User: The target is diacylglyceryl transferase from a Thermoproteota archaeon, possibly just one domain of it.

Target sequence: MAYRPPIYGMISKKIALEKVLDRFISVVAGVSGIAVLTRDGLPIATRFRSDTPEEVVGAMSASMLAIGERVAMEFGHGDLEKVLVIGKTGYTMLIGAGPDAMVVAILPKEAKIGLVMLELKRASEKIEKIVSEYIFEVP

Starting minibinder: SLEELIRKYLKILQLKGLVAAYLIEKINKSEKKLEALRSSGDTSEKVQEEIAAIEVMLEKYKAHLKAAREDQERYQKRLDEAERELQ

This is the structural model for those sequences.
Amino acid sequence: MAYRPPIYGMISKKIALEKVLDRFISVVAGVSGIAVLTRDGLPIATRFRSDTPEEVVGAMSASMLAIGERVAMEFGHGDLEKVLVIGKTGYTMLIGAGPDAMVVAILPKEAKIGLVMLELKRASEKIEKIVSEYIFEVP
Amino acid sequence: SLEELIRKYLKILQLKGLVAAYLIEKINKSEKKLEALRSSGDTSEKVQEEIAAIEVMLEKYKAHLKAAREDQERYQKRLDEAERELQ
Repeated sequence: MAYRPPIYGMISKKIALEKVLDRFISVVAGVSGIAVLTRDGLPIATRFRSDTPEEVVGAMSASMLAIGERVAMEFGHGDLEKVLVIGKTGYTMLIGAGPDAMVVAILPKEAKIGLVMLELKRASEKIEKIVSEYIFEVP
Repeated sequence: SLEELIRKYLKILQLKGLVAAYLIEKINKSEKKLEALRSSGDTSEKVQEEIAAIEVMLEKYKAHLKAAREDQERYQKRLDEAERELQ
């Protein structure tokens, strides 16, 4: 029988992902955007401020992941955990969320990087669980 | 193995389903905004520019949704074949 995720499961999973993003925003001040993406950069859940150029985030995040994975492999760092791009006025942090997804956050320089690393790791663990659970529980 | 292949296809189908759900919501919201703007009676240049921008994004969302659905159909066929081989 063909496996099609039930409509309630997709809506429930989407709502759960959005709640994870909303919690991150509630704890980390000044977030310009946060997104859950497939590893090739397709959006699954997003929260962007209106001035954030969201249409480019997917493709740029996929490129960052690919380059980061290659760098980790070439220099023997093991599995890639995160990529950090730091500019003078802000930074972008990308973290893997299991084998199928990633999370990217866009932040001002005033956001404390230690808090962001902790909270984004927590978010990625929840997102990995949400994404992987529906694969195993498809009715 | 066939079991590993089946798990792979199920994961791909679920991910494409999540992408499709995201796009459907974006399309629905964009269409509602277009209707509101078009029904407002406001013909200002600012509103016309907003309508045009939404129309561009709506076209992109619809194209991406079509691509995601085509992928779902393709991987569904692969899943069906793998399941038949297993049983």

Expert: All structures and binding effects discussed here are computed by a model, not measured.

User: Do the binder mutations K26Y, L79F and E83K leave predicted binding intact?

Expert: Yes, essentially untouched. Y26 trades a salt bridge with the target's E54 for packing against it, F79 rests on target Y3 as the leucine does, and K83 only grazes the target. The starting design remains the running best.

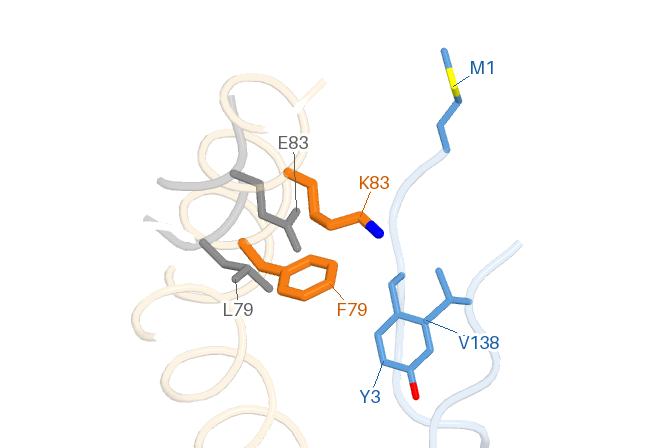
E83K and L79F near target M1, Y3 and V138, with old side chains gray, new ones orange and target residues blue. Dashes in these pictures mark polar contacts in a single prediction; some don't hold up in repeat predictions, and the text doesn't count them.

User: Will the target be bound less tightly after R7V, K11V and V19I?

Expert: Yes, far less tightly in the prediction, which finds no reliable pose. In the running best, K11 lies against target D100 and V19 against L42 and I44, while R7 has no stable partner. Two new β-branched residues may strain the binder's first helix, but no mutation is isolated.

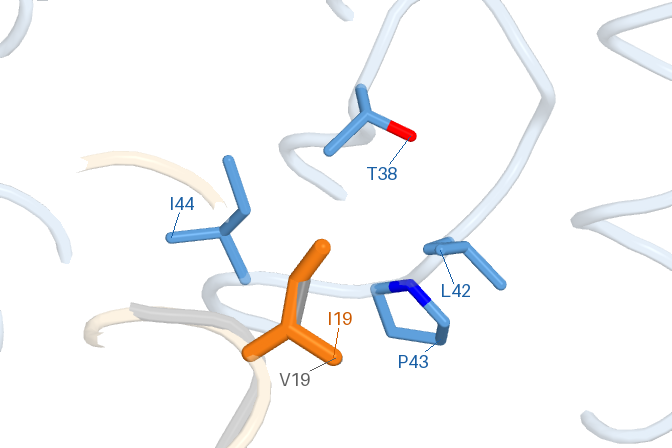
V19I, laid onto the earlier pose, beside target T38, L42, P43 and I44.

User: Should the candidate with L13Y, Y22F and Q76M bind worse than the running best?

Expert: No, it should bind about the same, so it is not kept. F22 still covers target P43, I44 and T46, though not A45, suggesting that the ring matters more than the hydroxyl. Y13 reaches target P5, and M76 meets R4 instead of A2.

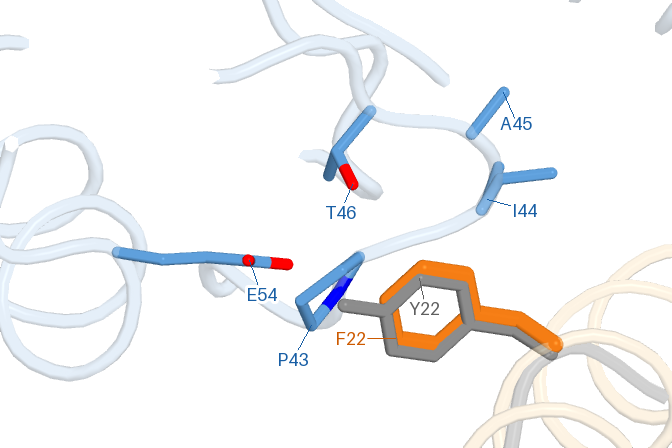
Y22F with target P43, I44, A45, T46 and E54.

User: Does binding survive K11S, Q14Y and L18I?

Expert: No, it is predicted to suffer badly, and the pose is uncertain. The binder's Q14 hydrogen-bonds to the target backbone at V131 and I135, which a bulky tyrosine probably cannot reproduce. L18's fit against target M10, K13 and I44 and K11's contact with D100 are also at stake.

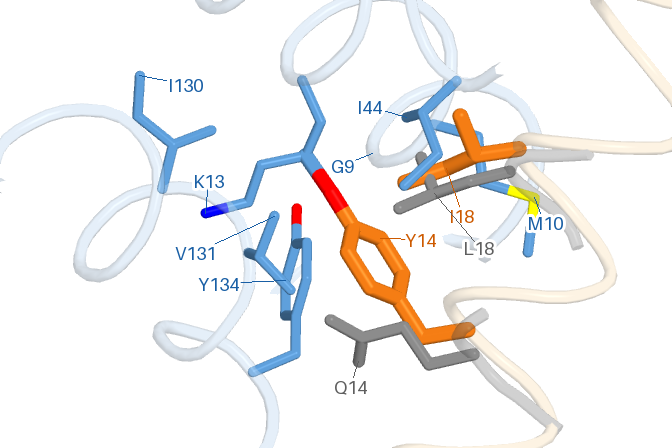
Q14Y and L18I among target M10, K13, I44, V131 and Y134.

User: Is the target held less tightly after K16W, Y22G and D80E?

Expert: Yes, modelled binding is much weaker, with no dependable pose. K16 and D80 hardly reach the target, so the likeliest cause is Y22G, which removes the ring lying across target P43 to T46 and puts a flexible glycine in the helix.

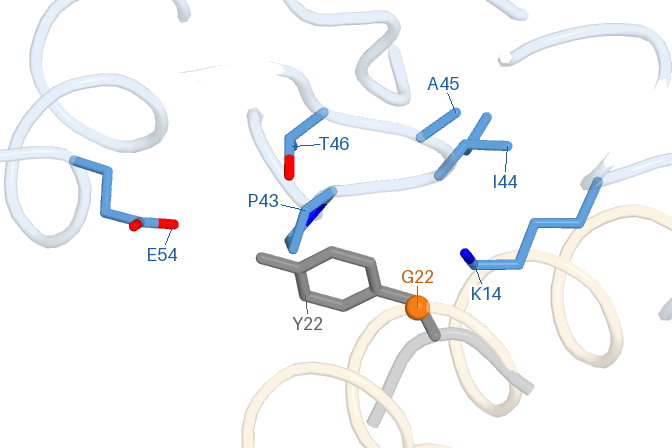
Y22G near target K14, P43 to T46 and E54.

User: Should we expect R7Y, L13F and Q76R to bind worse than the running best?

Expert: No, we should expect about the same. Y7 gains packing on target Y134, but R76 gives up A2, F13 finds no lasting partner, and binder L10 loses Y3. The gains and losses may cancel, and the starting design stays.

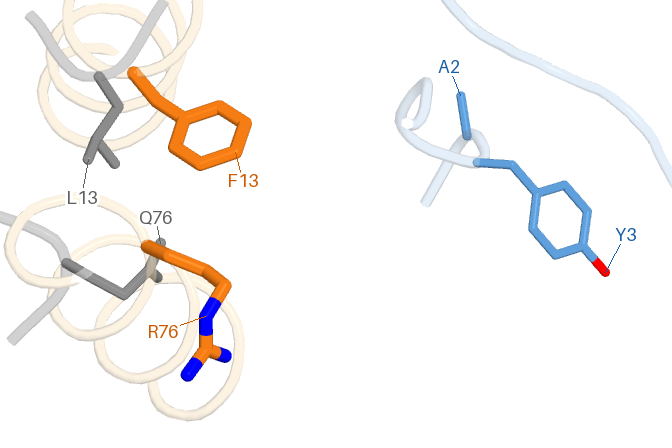
Q76R and L13F near target A2 and Y3.

User: Do L18I, V19T and Y22E preserve binding?

Expert: No, predicted binding is severely impaired, and the binder cannot be placed with confidence. All three original residues touch target I44. A hydroxyl at 19 and a charge at 22 plausibly suit that greasy patch poorly, though their effects cannot be separated from L18I's.

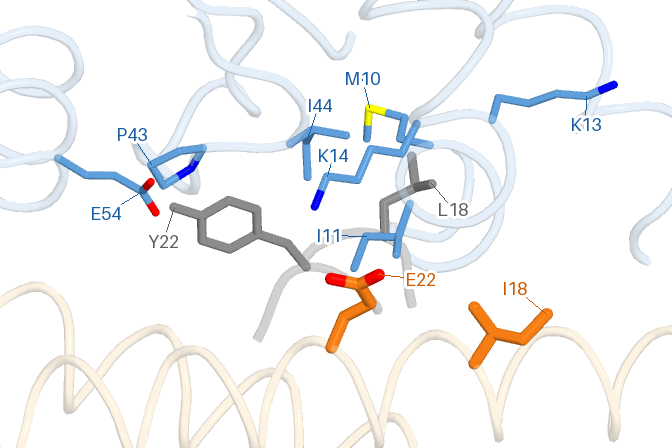
Y22E and L18I with target M10, K13, K14, P43, I44 and E54.

User: Will binding loosen with L15R, K16Q and V19N?

Expert: Yes, greatly, according to the model, which settles on no pose. L15 normally sits against target D100 and V19 against L42 and I44, while K16 is peripheral. Arginine and asparagine would probably be costly to bury there.

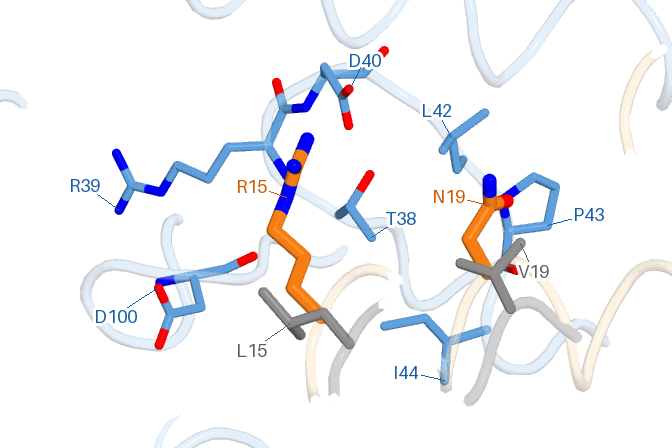
L15R and V19N, laid onto the earlier pose, near target T38, L42, I44 and D100.

User: Should Q14R, L18I and E25D do worse than the running best?

Expert: Yes, far worse in the prediction, without a trustworthy pose. The mutations disturb Q14's hydrogen bonds to the target backbone, L18's packing and E25's salt bridge with target K14. Every L18I candidate so far fares badly, but always alongside other mutations.

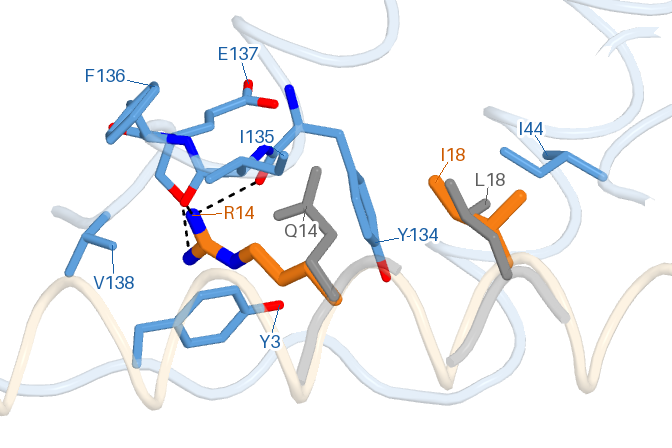
Q14R and L18I with target Y3, I44, Y134, I135 and F136.

User: Does L10I alone leave binding intact?

Expert: Yes, and it is predicted to improve it. Leucine touches target Y3, whereas isoleucine touches both Y3 and Y134, so its branching seems to fit better between the aromatic rings. This becomes the running best.

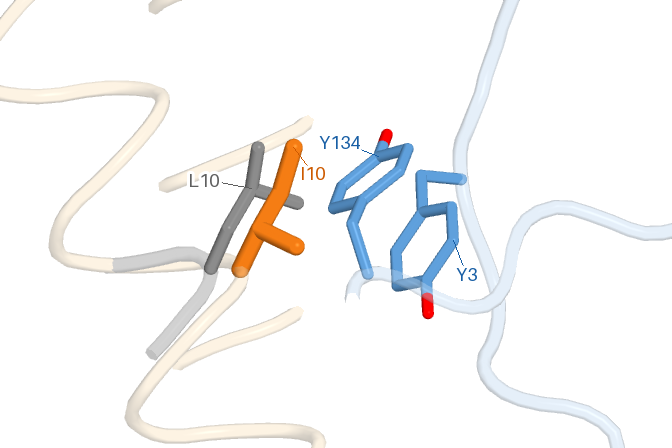
L10I with target Y3 and Y134.

User: Will the target be bound less tightly after E25L?

Expert: Yes, much less tightly by the model's estimate, and the pose becomes unreliable. Leucine cannot form the salt bridge with target K14. That pairing appears to outweigh any repulsion between the binder's E25 and the nearby target E18, and L25 is not kept.

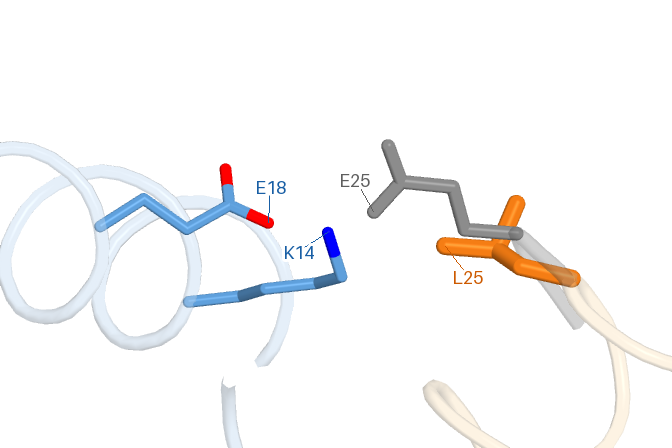
E25L beside target K14 and E18.

User: Should the G17M candidate bind worse than the running best?

Expert: No, it should be about level. Glycine only brushes target M10, while methionine packs against P5 and M10. Meanwhile binder Q14 swaps a hydrogen bond to the target's E133 backbone for one to K13, and Y22 loses A45, perhaps offsetting the gain. The running best keeps G17.

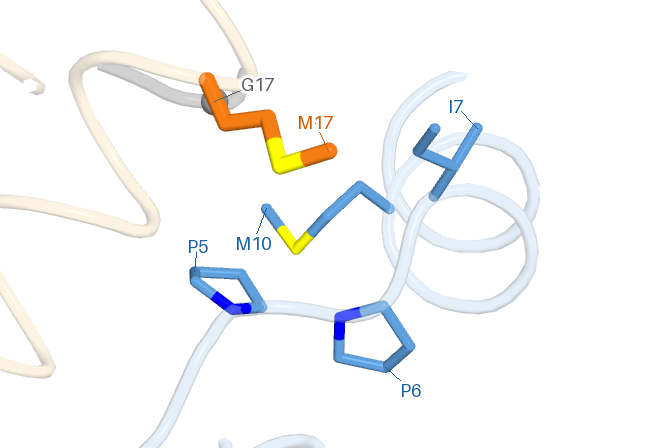
G17M with target P5, P6, I7 and M10.

User: Does binding hold up with L13S, Y22H and K26A?

Expert: No, the model predicts weaker binding. H22 still lies along target P43 to T46 and hydrogen-bonds to K14, E54 and the I44 backbone, but lacks Y22's bond to T46. A26 forfeits the salt bridge with target E54, and S13 pulls back from P5. The new polar contacts apparently do not compensate.

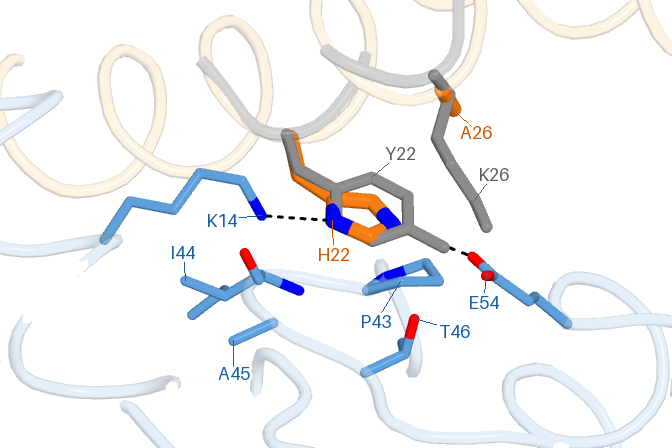
Y22H and K26A with target K14, P43 to T46 and E54.

User: Is binding any looser after L15I, G17Q and E25P?

Expert: Yes, computed binding is far looser. I15 adds target V131 to its D100 contact and Q17 packs on M10, but P25 loses the salt bridge with K14. Proline also disrupts helices, so with the E25L result in mind, it is the main suspect.

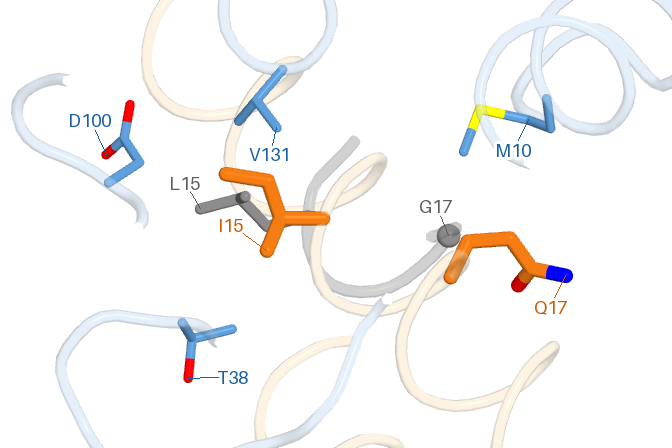
L15I and G17Q near target M10, T38, D100 and V131.

User: Should A21L, Y22W and E83L bind worse than the running best?

Expert: No, this candidate should bind better, and it becomes the running best. Where alanine reaches only target M10, L21 also meets I11 and K14. W22 covers P43 to T46 and keeps the hydrogen bond to T46, though it lets go of E54. L83 remains marginal, and binder D80 gains a salt bridge with target R4. Fuller hydrophobic packing is a plausible reason, but no single mutation can be credited.

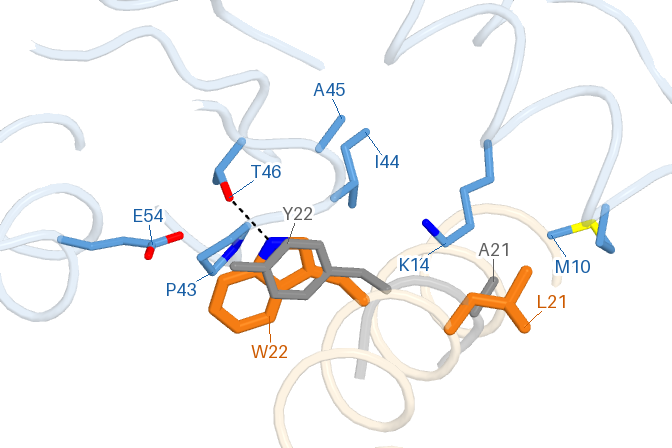
Y22W and A21L with target M10, K14, P43 to T46 and E54.

User: Does R74K leave binding intact?

Expert: Yes, predicted binding is essentially unchanged. Neither side chain at this second-helix position holds the target. Binder D80's salt bridge with target R4 disappears, suggesting it contributes little. The running best keeps R74.

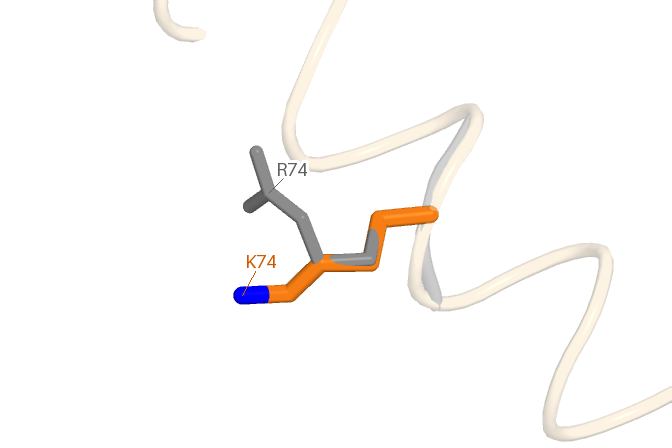
R74K, with no target residue close enough to draw.

User: Will the target be bound less tightly after K11L, L18F and L79A?

Expert: Yes, the model expects it to be. In the running best, K11 touches target D100, S132 and Y134 and hydrogen-bonds to the V131 and S132 backbone, whereas L11 merely packs on S132. F18 retains target M10, K13 and I44 but loses K14, A79 leaves Y3, and binder V19 slips off I44. Any of these losses could contribute.

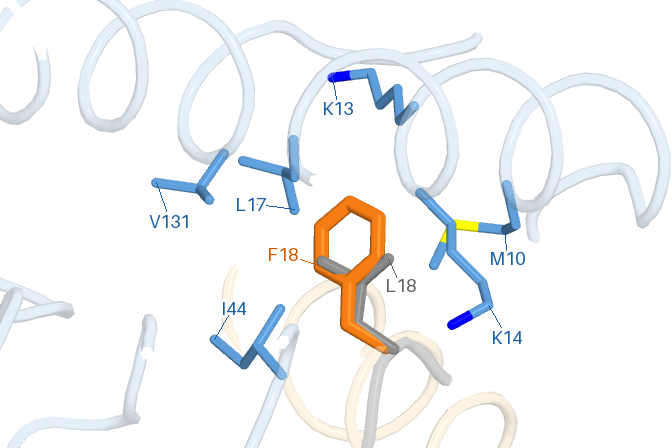
L18F among target M10, K13, K14, L17, I44 and V131.

User: Should G17M, L23N and K60V together do worse than the running best?

Expert: No, they should do better, and all three are carried forward. M17 fills the space beside the glycine, contacting target P5, I7 and M10, although binder L21 loses target K14. N23 and V60, like their predecessors, make no stable target contact. Since G17M alone is neutral in an earlier design, the gain may depend on the new neighbours or on indirect effects that the contacts do not explain.

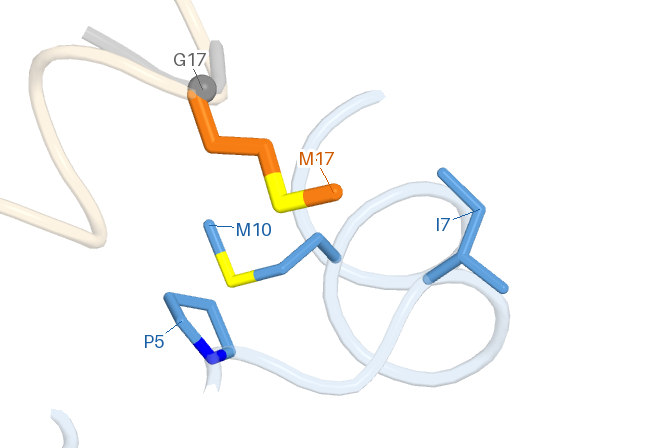
G17M with target P5, I7 and M10.

User: Does L18G leave binding intact?

Expert: No, it is predicted to impair it severely. Leucine nestles among target M10, K13, K14 and I44, and glycine holds none of them. Binder Q14, L15 and M17 also lose contacts, to the target's E133 backbone, T38 and P5 respectively. This single mutation suggests that L18 anchors the surrounding helix, so the leucine stays.

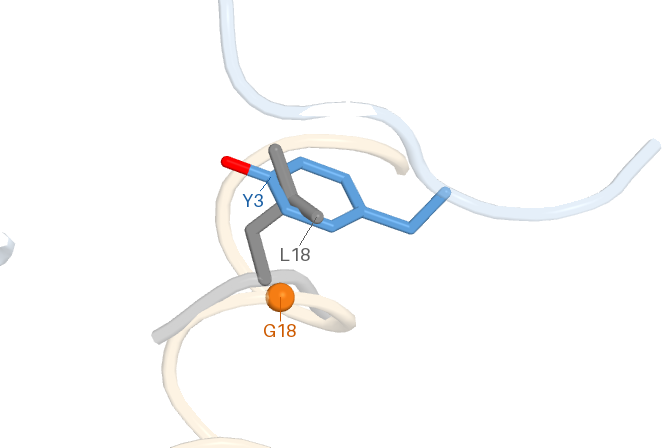
L18G, with the old binder laid onto the new pose and target Y3 drawn.

User: Which design is best overall?

Expert: The one carrying L10I, G17M, A21L, Y22W, L23N, K60V and E83L. It is predicted to bind far better than the starting design, with a confidently modelled interface.

Final sequence: SLEELIRKYIKILQLKMLVALWNIEKINKSEKKLEALRSSGDTSEKVQEEIAAIEVMLEVYKAHLKAAREDQERYQKRLDEALRELQ

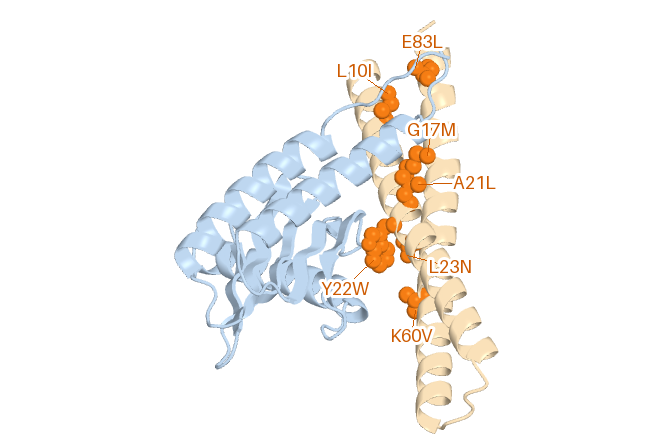
The whole final complex, with the target pale blue, the binder pale orange and side chains that differ from the start as orange spheres.

User: What does this target want from a binder?

Expert: The predictions favor a first helix with a hydrophobic face and well-placed polar partners. Single mutations give the firmest evidence: leucine at 18 against target M10, K13, K14 and I44, glutamate at 25 paired with target K14, and isoleucine at 10 against target Y3 and Y134.

Combined mutations suggest, less certainly, a large aromatic at 22 over target P43 to T46, with tryptophan in the best design, and valine at 19 against L42 and I44. Methionine at 17 and leucine at 21 extend the packing around target M10. Glutamine at 14 supplies hydrogen bonds to the target backbone around I135, and lysine at 11 suits the area around D100. The second helix seems more tolerant, though a bulky hydrophobic residue at 79 maintains contact with target Y3.

The predictions argue against glycine at 18 and against losing the glutamate at 25. With less certainty, they also disfavor glycine or a charge at 22, polar residues at 19, bulky replacements at 14, reshaping the leucine at 18, and proline within the binding helix.